Side-chain swaps in a minibinder against a Rhodobacterales protein

The target is a Tat pathway signal sequence domain protein from Rhodobacterales.

Target sequence: MTKAVQNLVRAVLLALPPIAGAGLASAEDTQGAGGVTIELSSAVNQDHGCLLSFVVENAHPADIGGAVYETVLFGAQGEVALLTLLDFQDLPAGRPRVRQFKFAGLACNRISRILINGVQDCAYPGDLADACLSGLTLRSRLETELIG

Starting binder sequence: MERKVKIEETKTLPNGKTFTVTGTYYIESDAMVVWFESENFDDPEVVEALEKALREALAILREERRRHQ

Co-folded model of the target and the binder:
């Protein structure tokens, strides 16, 4: 279960391309691989609180009319500090959004990890159950981890 | 100077423990967050009550956002 995840990166398919003529038309953002990507982009101390900024992209073929994730912020001592619902609002297909959340009374350095614990609400019109979880990719540009 | 709508509500669980749900909608940033502070996530009934309270708080803030749009 845990092992396969790490080893996949080693698959050296040097399927490189000799025949360079092919345009690299396959920009990654054009192939709807399906899924929401949530990236923690910044954490800024502001007014005795922490402002978290996320960049969110919906790679499903249809718009998500509303996306709410149950999220846990872990404190610096490893204890659970906050359970929150992050309302990312609508996520138009193929269009990134910046969503921000400010936690008063919590300095950014007190947040060591952010766990996406589940989906509270996902308004997707297609047939895909759990569009907000299916294909979910989490990234962090910071030392603060974003996991799920 | 950013205008905000805050809610804060203390709930008592059937087991006698209390928790406080906090919610803030920041009007100019169009940002909102709801959370609670508690040391106890090991009881499923407690977790369910917390999730319900968070949903209720979020609904209140969403209503406030609608009024400012």
């Amino acid at each position: 279960m845990t092992k396969a995840v790490q080893n996949l990166v080693r698959a050296v398919l040097l399927a490189l391309p000799p025949i360079a003529g092919a345009g690299l038309a396959s920009a990654e953002d054009t192939q709807g691989a399906g899924g929401v990507t949530i990236e923690l982009s910044s954490a800024v101390n502001q007014d005795h609180g922490c402002l978290l900024s996320f960049v969110v992209e919906n790679a499903h073929p249809a718009d998500i009319g509303g996306a709410v994730y149950e999220t846990v912020l872990f404190g610096a001592q490893g204890e659970v500090a906050l359970l929150t619902l992050l309302d990312f609002q609508d996520l138009p297909a193929g269009r990134p959004r910046v969503r921000q959340f400010k936690f008063a009374g919590l300095a950014c350095n007190r947040i060591s990890r952010i766990l996406i614990n589940g989906v509270q609400d996902c308004a997707y019109p297609g047939d895909l159950a759990d569009a907000c979880l299916s294909g979910l990719t989490l990234r962090s540009r910071l030392e603060t981890e974003l996991i799920g | 100077m950013e205008r905000k709508v805050k809610i804060e509500e203390t709930k008592t669980l059937p087991n006698g423990k209390t928790f406080t749900v906090t919610g803030t909608y920041y009007i100019e940033s169009d940002a909102m967050v709801v959370w609670f502070e508690s040391e106890n996530f090991d009881d499923p009934e407690v977790v369910e009550a917390l999730e319900k309270a968070l949903r209720e708080a979020l609904a209140i803030l969403r209503e406030e956002r609608r009024r400012h749009q």

All structures and effects on binding described here are computed predictions, plausible perhaps, but not measured.

The first design swaps W to V at position 35, within the binding region of the binder, and is predicted to disfavor binding. In the starting design, W35 sits on the third strand and rests against L82, T84 and F103 of the target. With valine, the binder has no reliable placement, probably because so small a side chain cannot cover the surface that the tryptophan rings span. The starting design remains the running best.

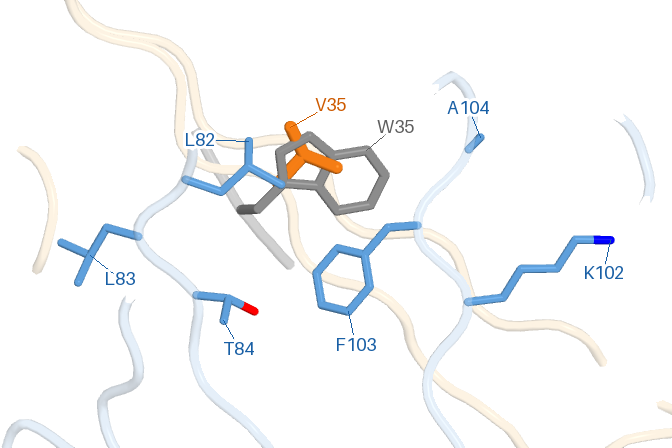
W to V at position 35 is overlaid on the earlier design's pose, with the old side chain gray, the new one orange and target residues, including L82, T84 and F103, blue. The close-ups each come from a single predicted structure, whose polar contacts are dashed; the text follows the consensus of the predictions, so the two can differ.

Predicted affinity for the variant with R to L at position 65 goes down sharply. R65, on the binder's helix, forms a salt bridge with target D87 and a hydrogen bond to target Q89. A leucine side chain can make neither interaction, which may be why no convincing complex emerges. The swap is dropped.

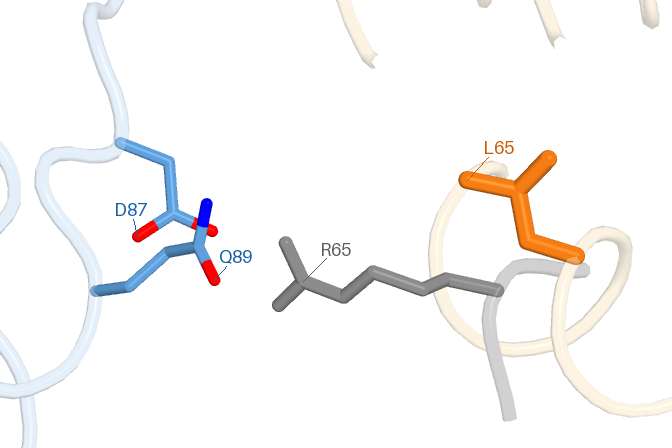
R to L at position 65 is shown with target D87 and Q89.

With R to A at position 62, the binder is expected to hold the target far less firmly. R62 lies about a helical turn from R65 and also pairs with target D87. Alanine has neither the charge nor the reach, and the binding arrangement becomes uncertain. The neighboring arginine apparently cannot compensate, so R62 stays.

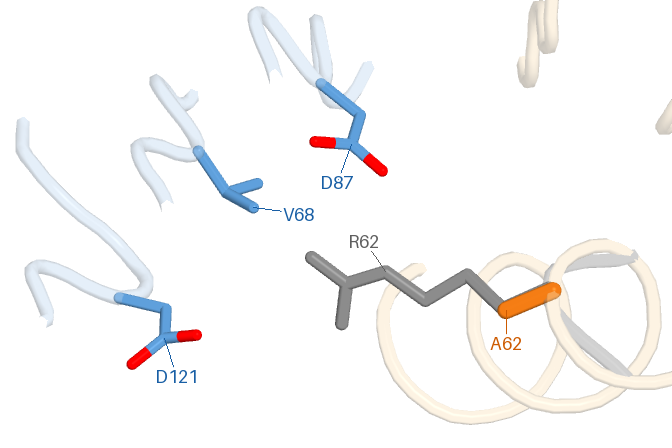
R to A at position 62 is overlaid on the earlier design's pose, beside target V68, D87 and D121.

Swapping R to M at position 65 in the binder's helix strongly disfavors predicted binding. Methionine is long and flexible like arginine, but it lacks the charged, hydrogen-donating tip that meets target D87 and Q89. The variant cannot be placed with confidence, which suggests that length alone does not serve here. The running best is unchanged.

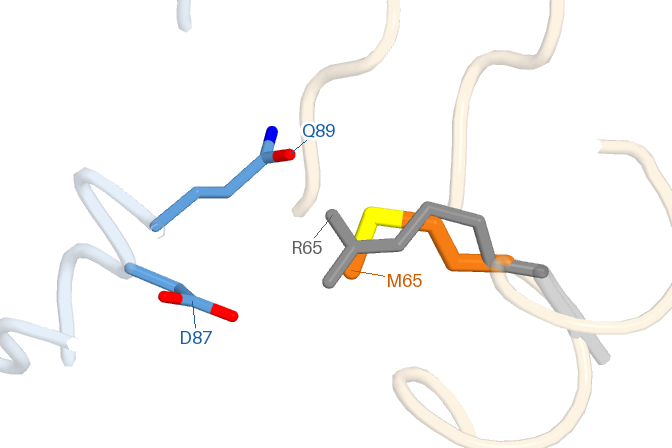
R to M at position 65 is shown with target D87 and Q89.

Computed affinity falls steeply for the design with V to G at position 34. On the binder's third strand, V34 makes backbone hydrogen bonds to target T84 and L85 and lays its side chain against L85. The glycine variant has no well-defined bound position and is set aside. Glycine could in principle keep the backbone bonds, so the likely costs are lost packing and a floppier strand.

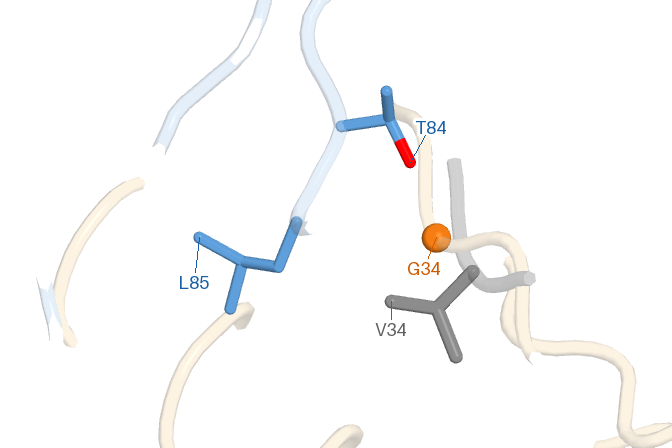
V to G at position 34 is shown with target T84 and L85.

With V to I at position 33, the binder is predicted to hold the target less firmly. V33, also on the third strand, contacts the ring of target F103. Isoleucine suits a strand about as well and is only one carbon larger, yet it yields no dependable complex. The space beside F103 may be too snug for it, and valine is retained.

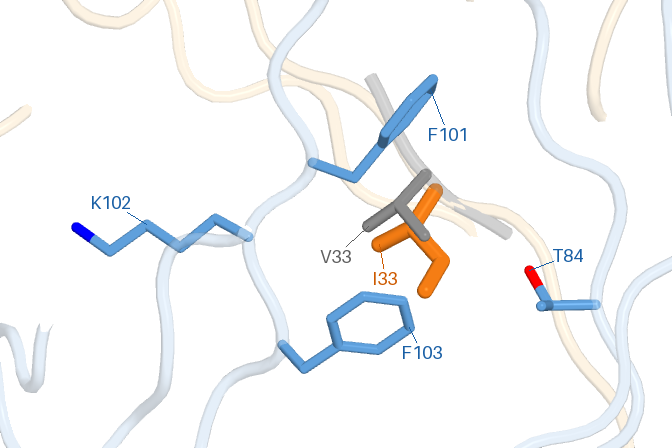
V to I at position 33 is shown with target T84, F101, K102 and F103.

A swap of R to N at position 65 is expected to weigh heavily against binding. Asparagine is polar, but it is neutral and much shorter than the arginine that reaches from the helix to target D87 and Q89. The binder's placement is again unresolved. Taken with leucine and methionine, this suggests that the starting design needs a positive charge on a long side chain here, and R65 stays.

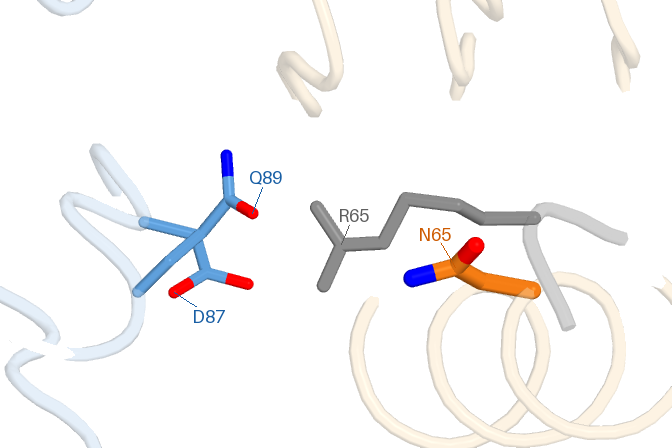
R to N at position 65 is shown with target D87 and Q89.

Predicted affinity for the variant with S to V at position 38 drops a long way. S38 lies in a binder loop and only grazes target V80 and A81, and the variant has no clear docking arrangement. Such slight contacts do not explain the loss, although a branched, nonpolar residue might disturb the loop's shape. Serine is kept.

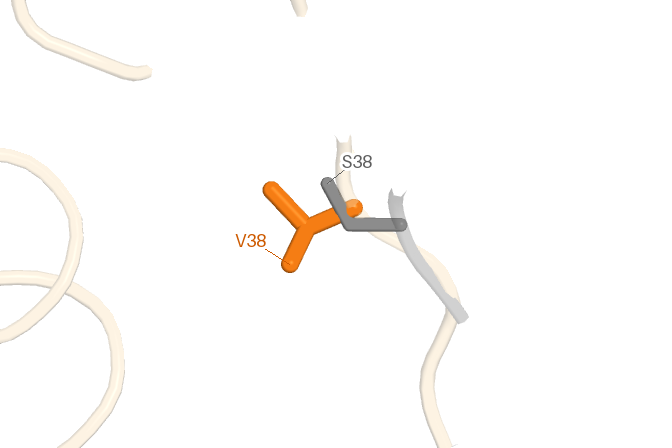
S to V at position 38 is overlaid on the earlier design's pose, with no target residue near enough to draw.

With F to L at position 41, the modelled binder holds the target much less firmly. F41 reaches from a loop to the nonpolar side chains of target V80 and L83. Leucine is also hydrophobic, but it leaves the complex poorly defined, so this patch may need the breadth of an aromatic ring. The swap is not carried forward.

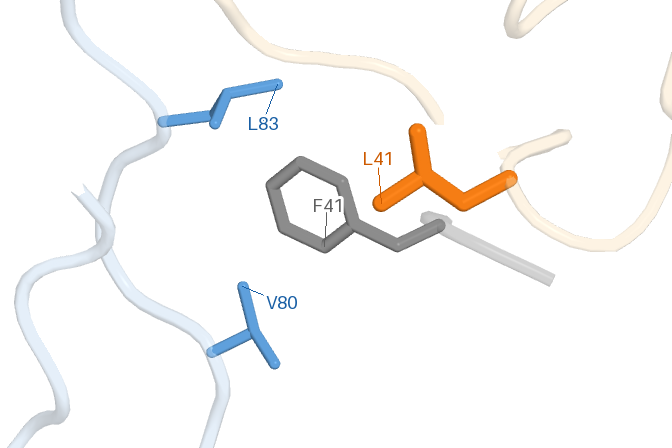
F to L at position 41 is shown with target V80 and L83.

Swapping L to F at position 54, on the binding face of the helix, is predicted to disfavor binding greatly. L54 nestles against target L83 and L85, which project from the same side of a strand. Phenylalanine gives no trustworthy placement, perhaps because its rigid ring does not fit between helix and strand. Leucine stays.

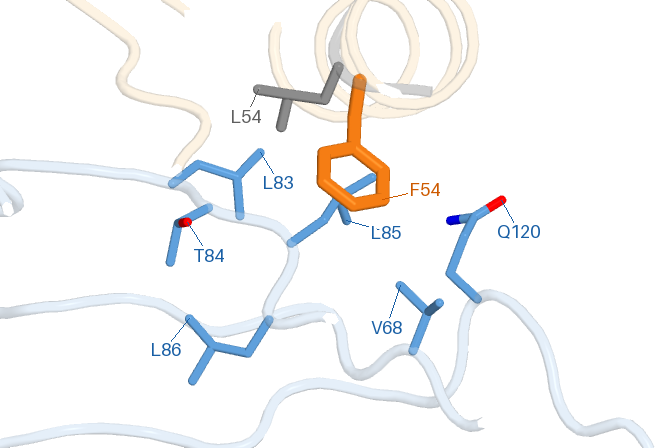
L to F at position 54 is overlaid on the earlier design's pose, among target residues including V68, L83 and L85.

Computed affinity also goes far down for the design with L to I at position 54. Isoleucine matches leucine in size but branches nearer the backbone, and no reliable complex shows it taking over the contacts with target L83 and L85. The site therefore seems to select for shape as well as hydrophobicity. The starting design is still the running best.

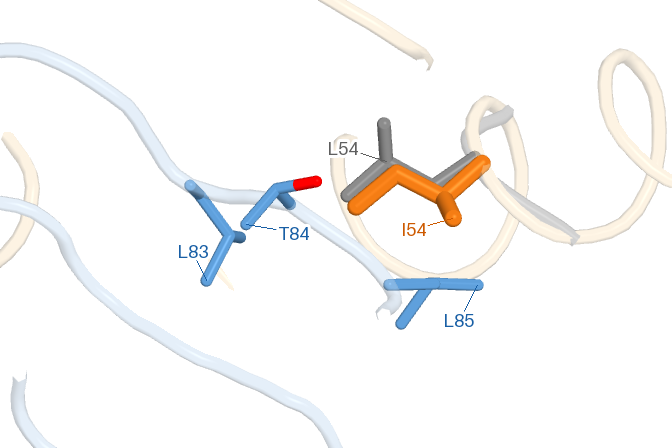
L to I at position 54 is overlaid on the earlier design's pose, beside target L83, T84 and L85.

With A to I at position 31, the binder is predicted to hold the target far more firmly. A31, on the third strand, scarcely reaches target Q100, whereas isoleucine lies against both Q100 and F101. Elsewhere, binder L50 gains a contact with target L83. The larger side chain probably covers surface that alanine leaves open, and its branched shape is well suited to a strand. This design becomes the running best.

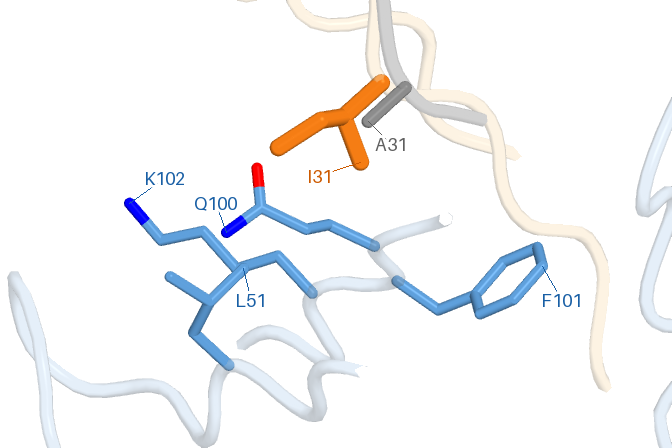
A to I at position 31 is shown with target L51, Q100, F101 and K102.

Made on this new background, L to P at position 54 strongly disfavors predicted binding. The swap removes the leucine that meets target L83 and L85, and the binder's position becomes uncertain. Proline also lacks the backbone hydrogen that a helix uses for bonding, so it may distort the helix as well as fit poorly. It is discarded.

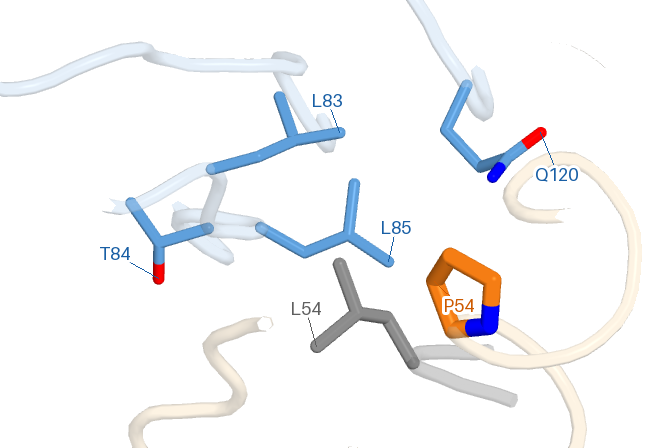
L to P at position 54 is shown with target L83, T84, L85 and Q120.

Predicted affinity for the variant with F to V at position 36 goes up. F36, on the third strand, engages target L83 through a hydrogen bond between their backbones. Valine keeps that bond and also packs against L83. Binder W35 gains a contact with target A104, while binder R65 loses its hydrogen bond to target Q89. A compact residue that favors strands may let the two proteins settle together more closely. The running best now carries I31 and V36.

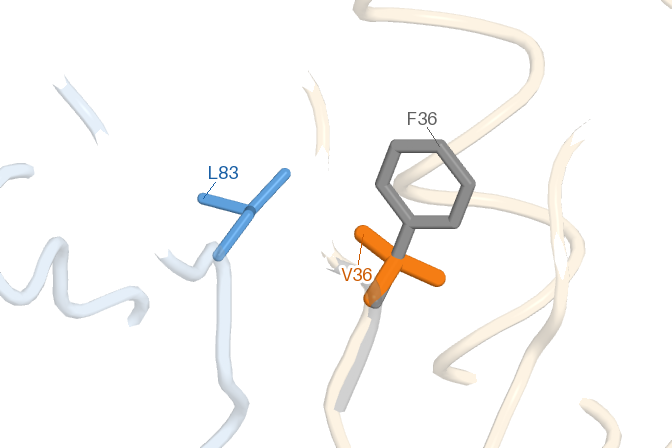
F to V at position 36 is shown with target L83.

With E to R at position 51, the binder is expected to hold the target about as firmly as before. E51, on the helix, lies against target E70, bringing like charges together. Arginine keeps the contact and turns it into a salt bridge, but binder V34 loses its packing against target L85. These changes may offset each other, or the charge pair may be worth little in water. The running best keeps E51.

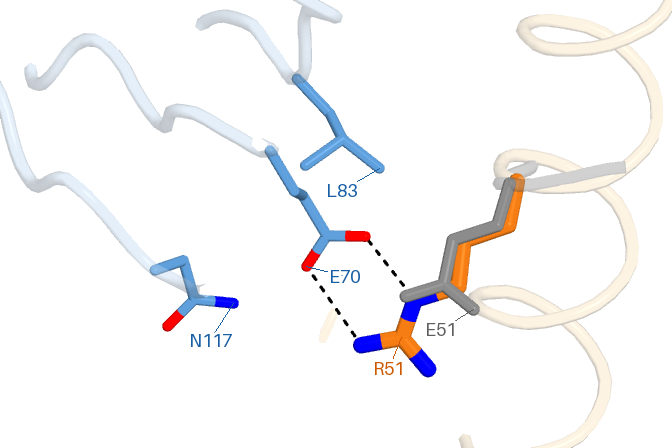
E to R at position 51 is shown with target E70, L83 and N117.

A swap of L to V at position 54 in the helix is computed to disfavor binding severely. In the running best, L54 touches target L83, T84 and L85, whereas the valine variant finds no secure placement. Valine is shorter and, like isoleucine, branches close to the backbone. Its result agrees with those of phenylalanine, isoleucine and proline in pointing to a need for leucine's particular shape, and L54 is retained.

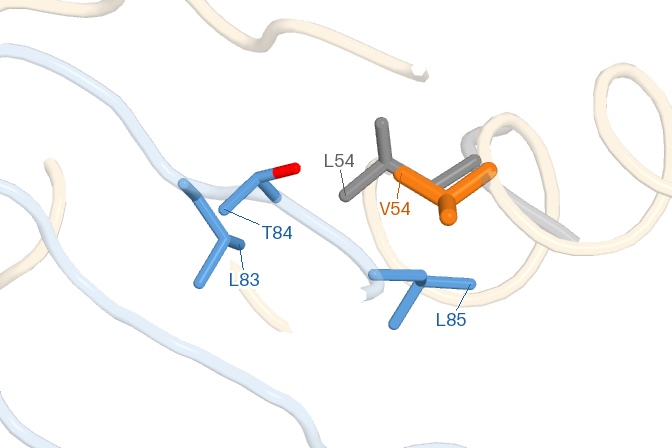
L to V at position 54 is overlaid on the earlier design's pose, beside target L83, T84 and L85.

Predicted affinity stays about the same for the design with V to I at position 34. Isoleucine keeps the backbone hydrogen bond to target T84 and the packing against L85, but loses the backbone bond with L85. Binder M32, V33 and L58 gain contacts with target D87, K102 and V68, respectively, while binder E51 and L58 lose theirs with target E70 and L85. The interface seems to absorb the extra bulk by trading contacts, although it did not tolerate glycine here. V34 stays.

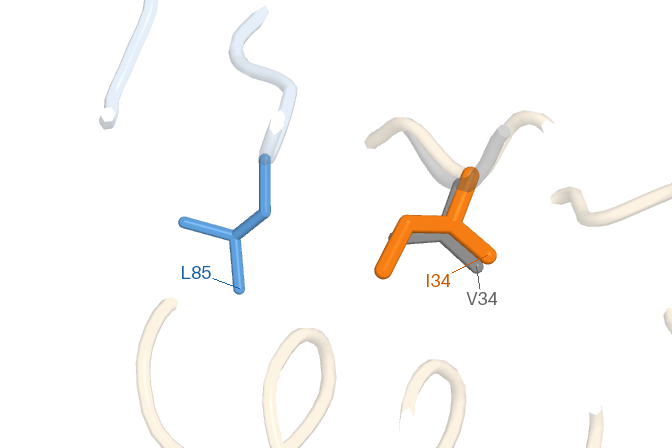
V to I at position 34 is shown with target L85.

With L to A at position 50, the binder is predicted to hold the target more firmly. L50, on the helix, leans on target L83, which alanine hardly reaches, and binder V36 also loses its packing against L83. The contacts thus do not explain the gain. One possibility is that a small residue with a strong preference for helices relieves crowding. A50 joins I31 and V36 in the running best.

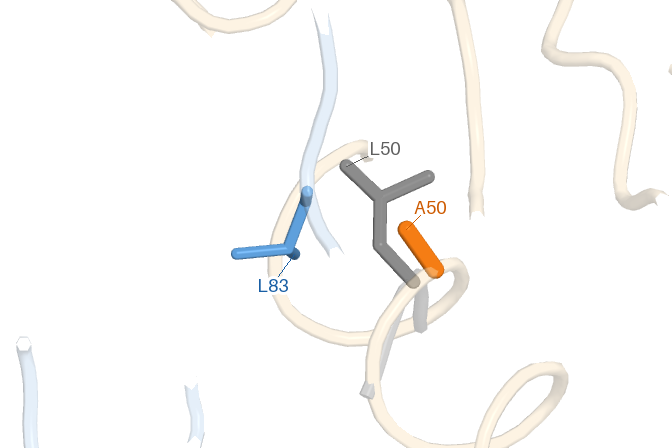
L to A at position 50 is shown with target L83.

Swapping M to V at position 32, on the binder's third strand, has a roughly neutral influence on predicted binding. Both side chains merely brush target F101, which may be why the choice matters little. Binder E2 gains a salt bridge with target K102, and binder L58 a contact with target V68. In exchange, binder V34 loses its backbone bond with target L85, and binder F41 its contact with target L82. The running best keeps M32.

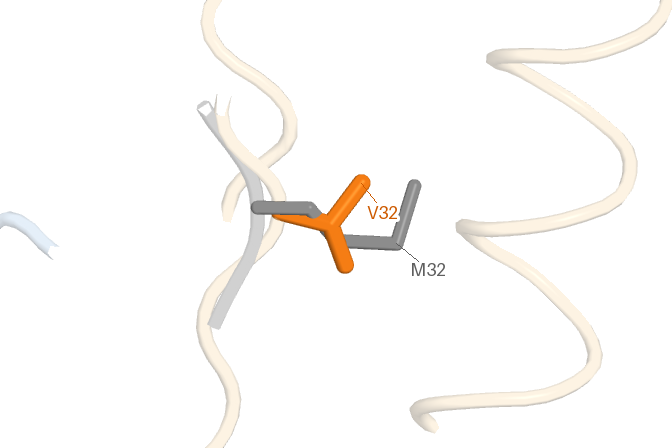
M to V at position 32 is shown with no target residue near enough to draw.

The best design overall combines A to I at position 31, F to V at position 36 and L to A at position 50. It ranks far above the start in predicted binding, and its interface is modelled with confidence.

Final binder sequence: MERKVKIEETKTLPNGKTFTVTGTYYIESDIMVVWVESENFDDPEVVEAAEKALREALAILREERRRHQ

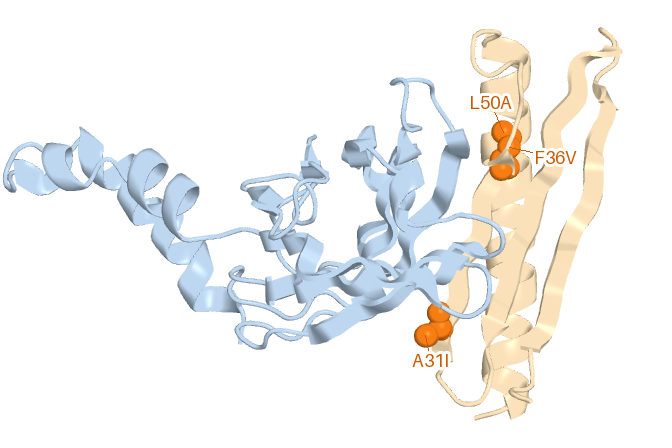
The whole final complex is shown with the target pale blue, the binder pale orange and the side chains that differ from the start as orange spheres.

For this target, the predictions favor a binder strand that hydrogen-bonds along target residues L83 to L85 and carries well-fitted nonpolar side chains. On that strand they favor isoleucine at 31 against target Q100 and F101, valine at 33 against F101 and F103, and tryptophan at 35 across L82, T84, F103 and A104. Binder position 34 accepts valine or isoleucine, and 36 does better with valine than phenylalanine. In the following loop, the preferred residues are serine at 38 and phenylalanine at 41, whose ring covers target V80, L82 and L83.

On the binder's helix, the predictions favor leucine at 54 against target L83 to L85, a small alanine at 50, and arginine at 62 to pair with target D87. Arginine also outperforms every replacement tried at 65, although its contacts are not evident in the final complex. A complementary charge at 51 brings no clear benefit. The swaps to avoid, on these predictions, are those that remove either arginine's charge, shrink the aromatic residues at 35 or 41, enlarge V33, put glycine at 34 or valine at 38, or alter the shape of L54.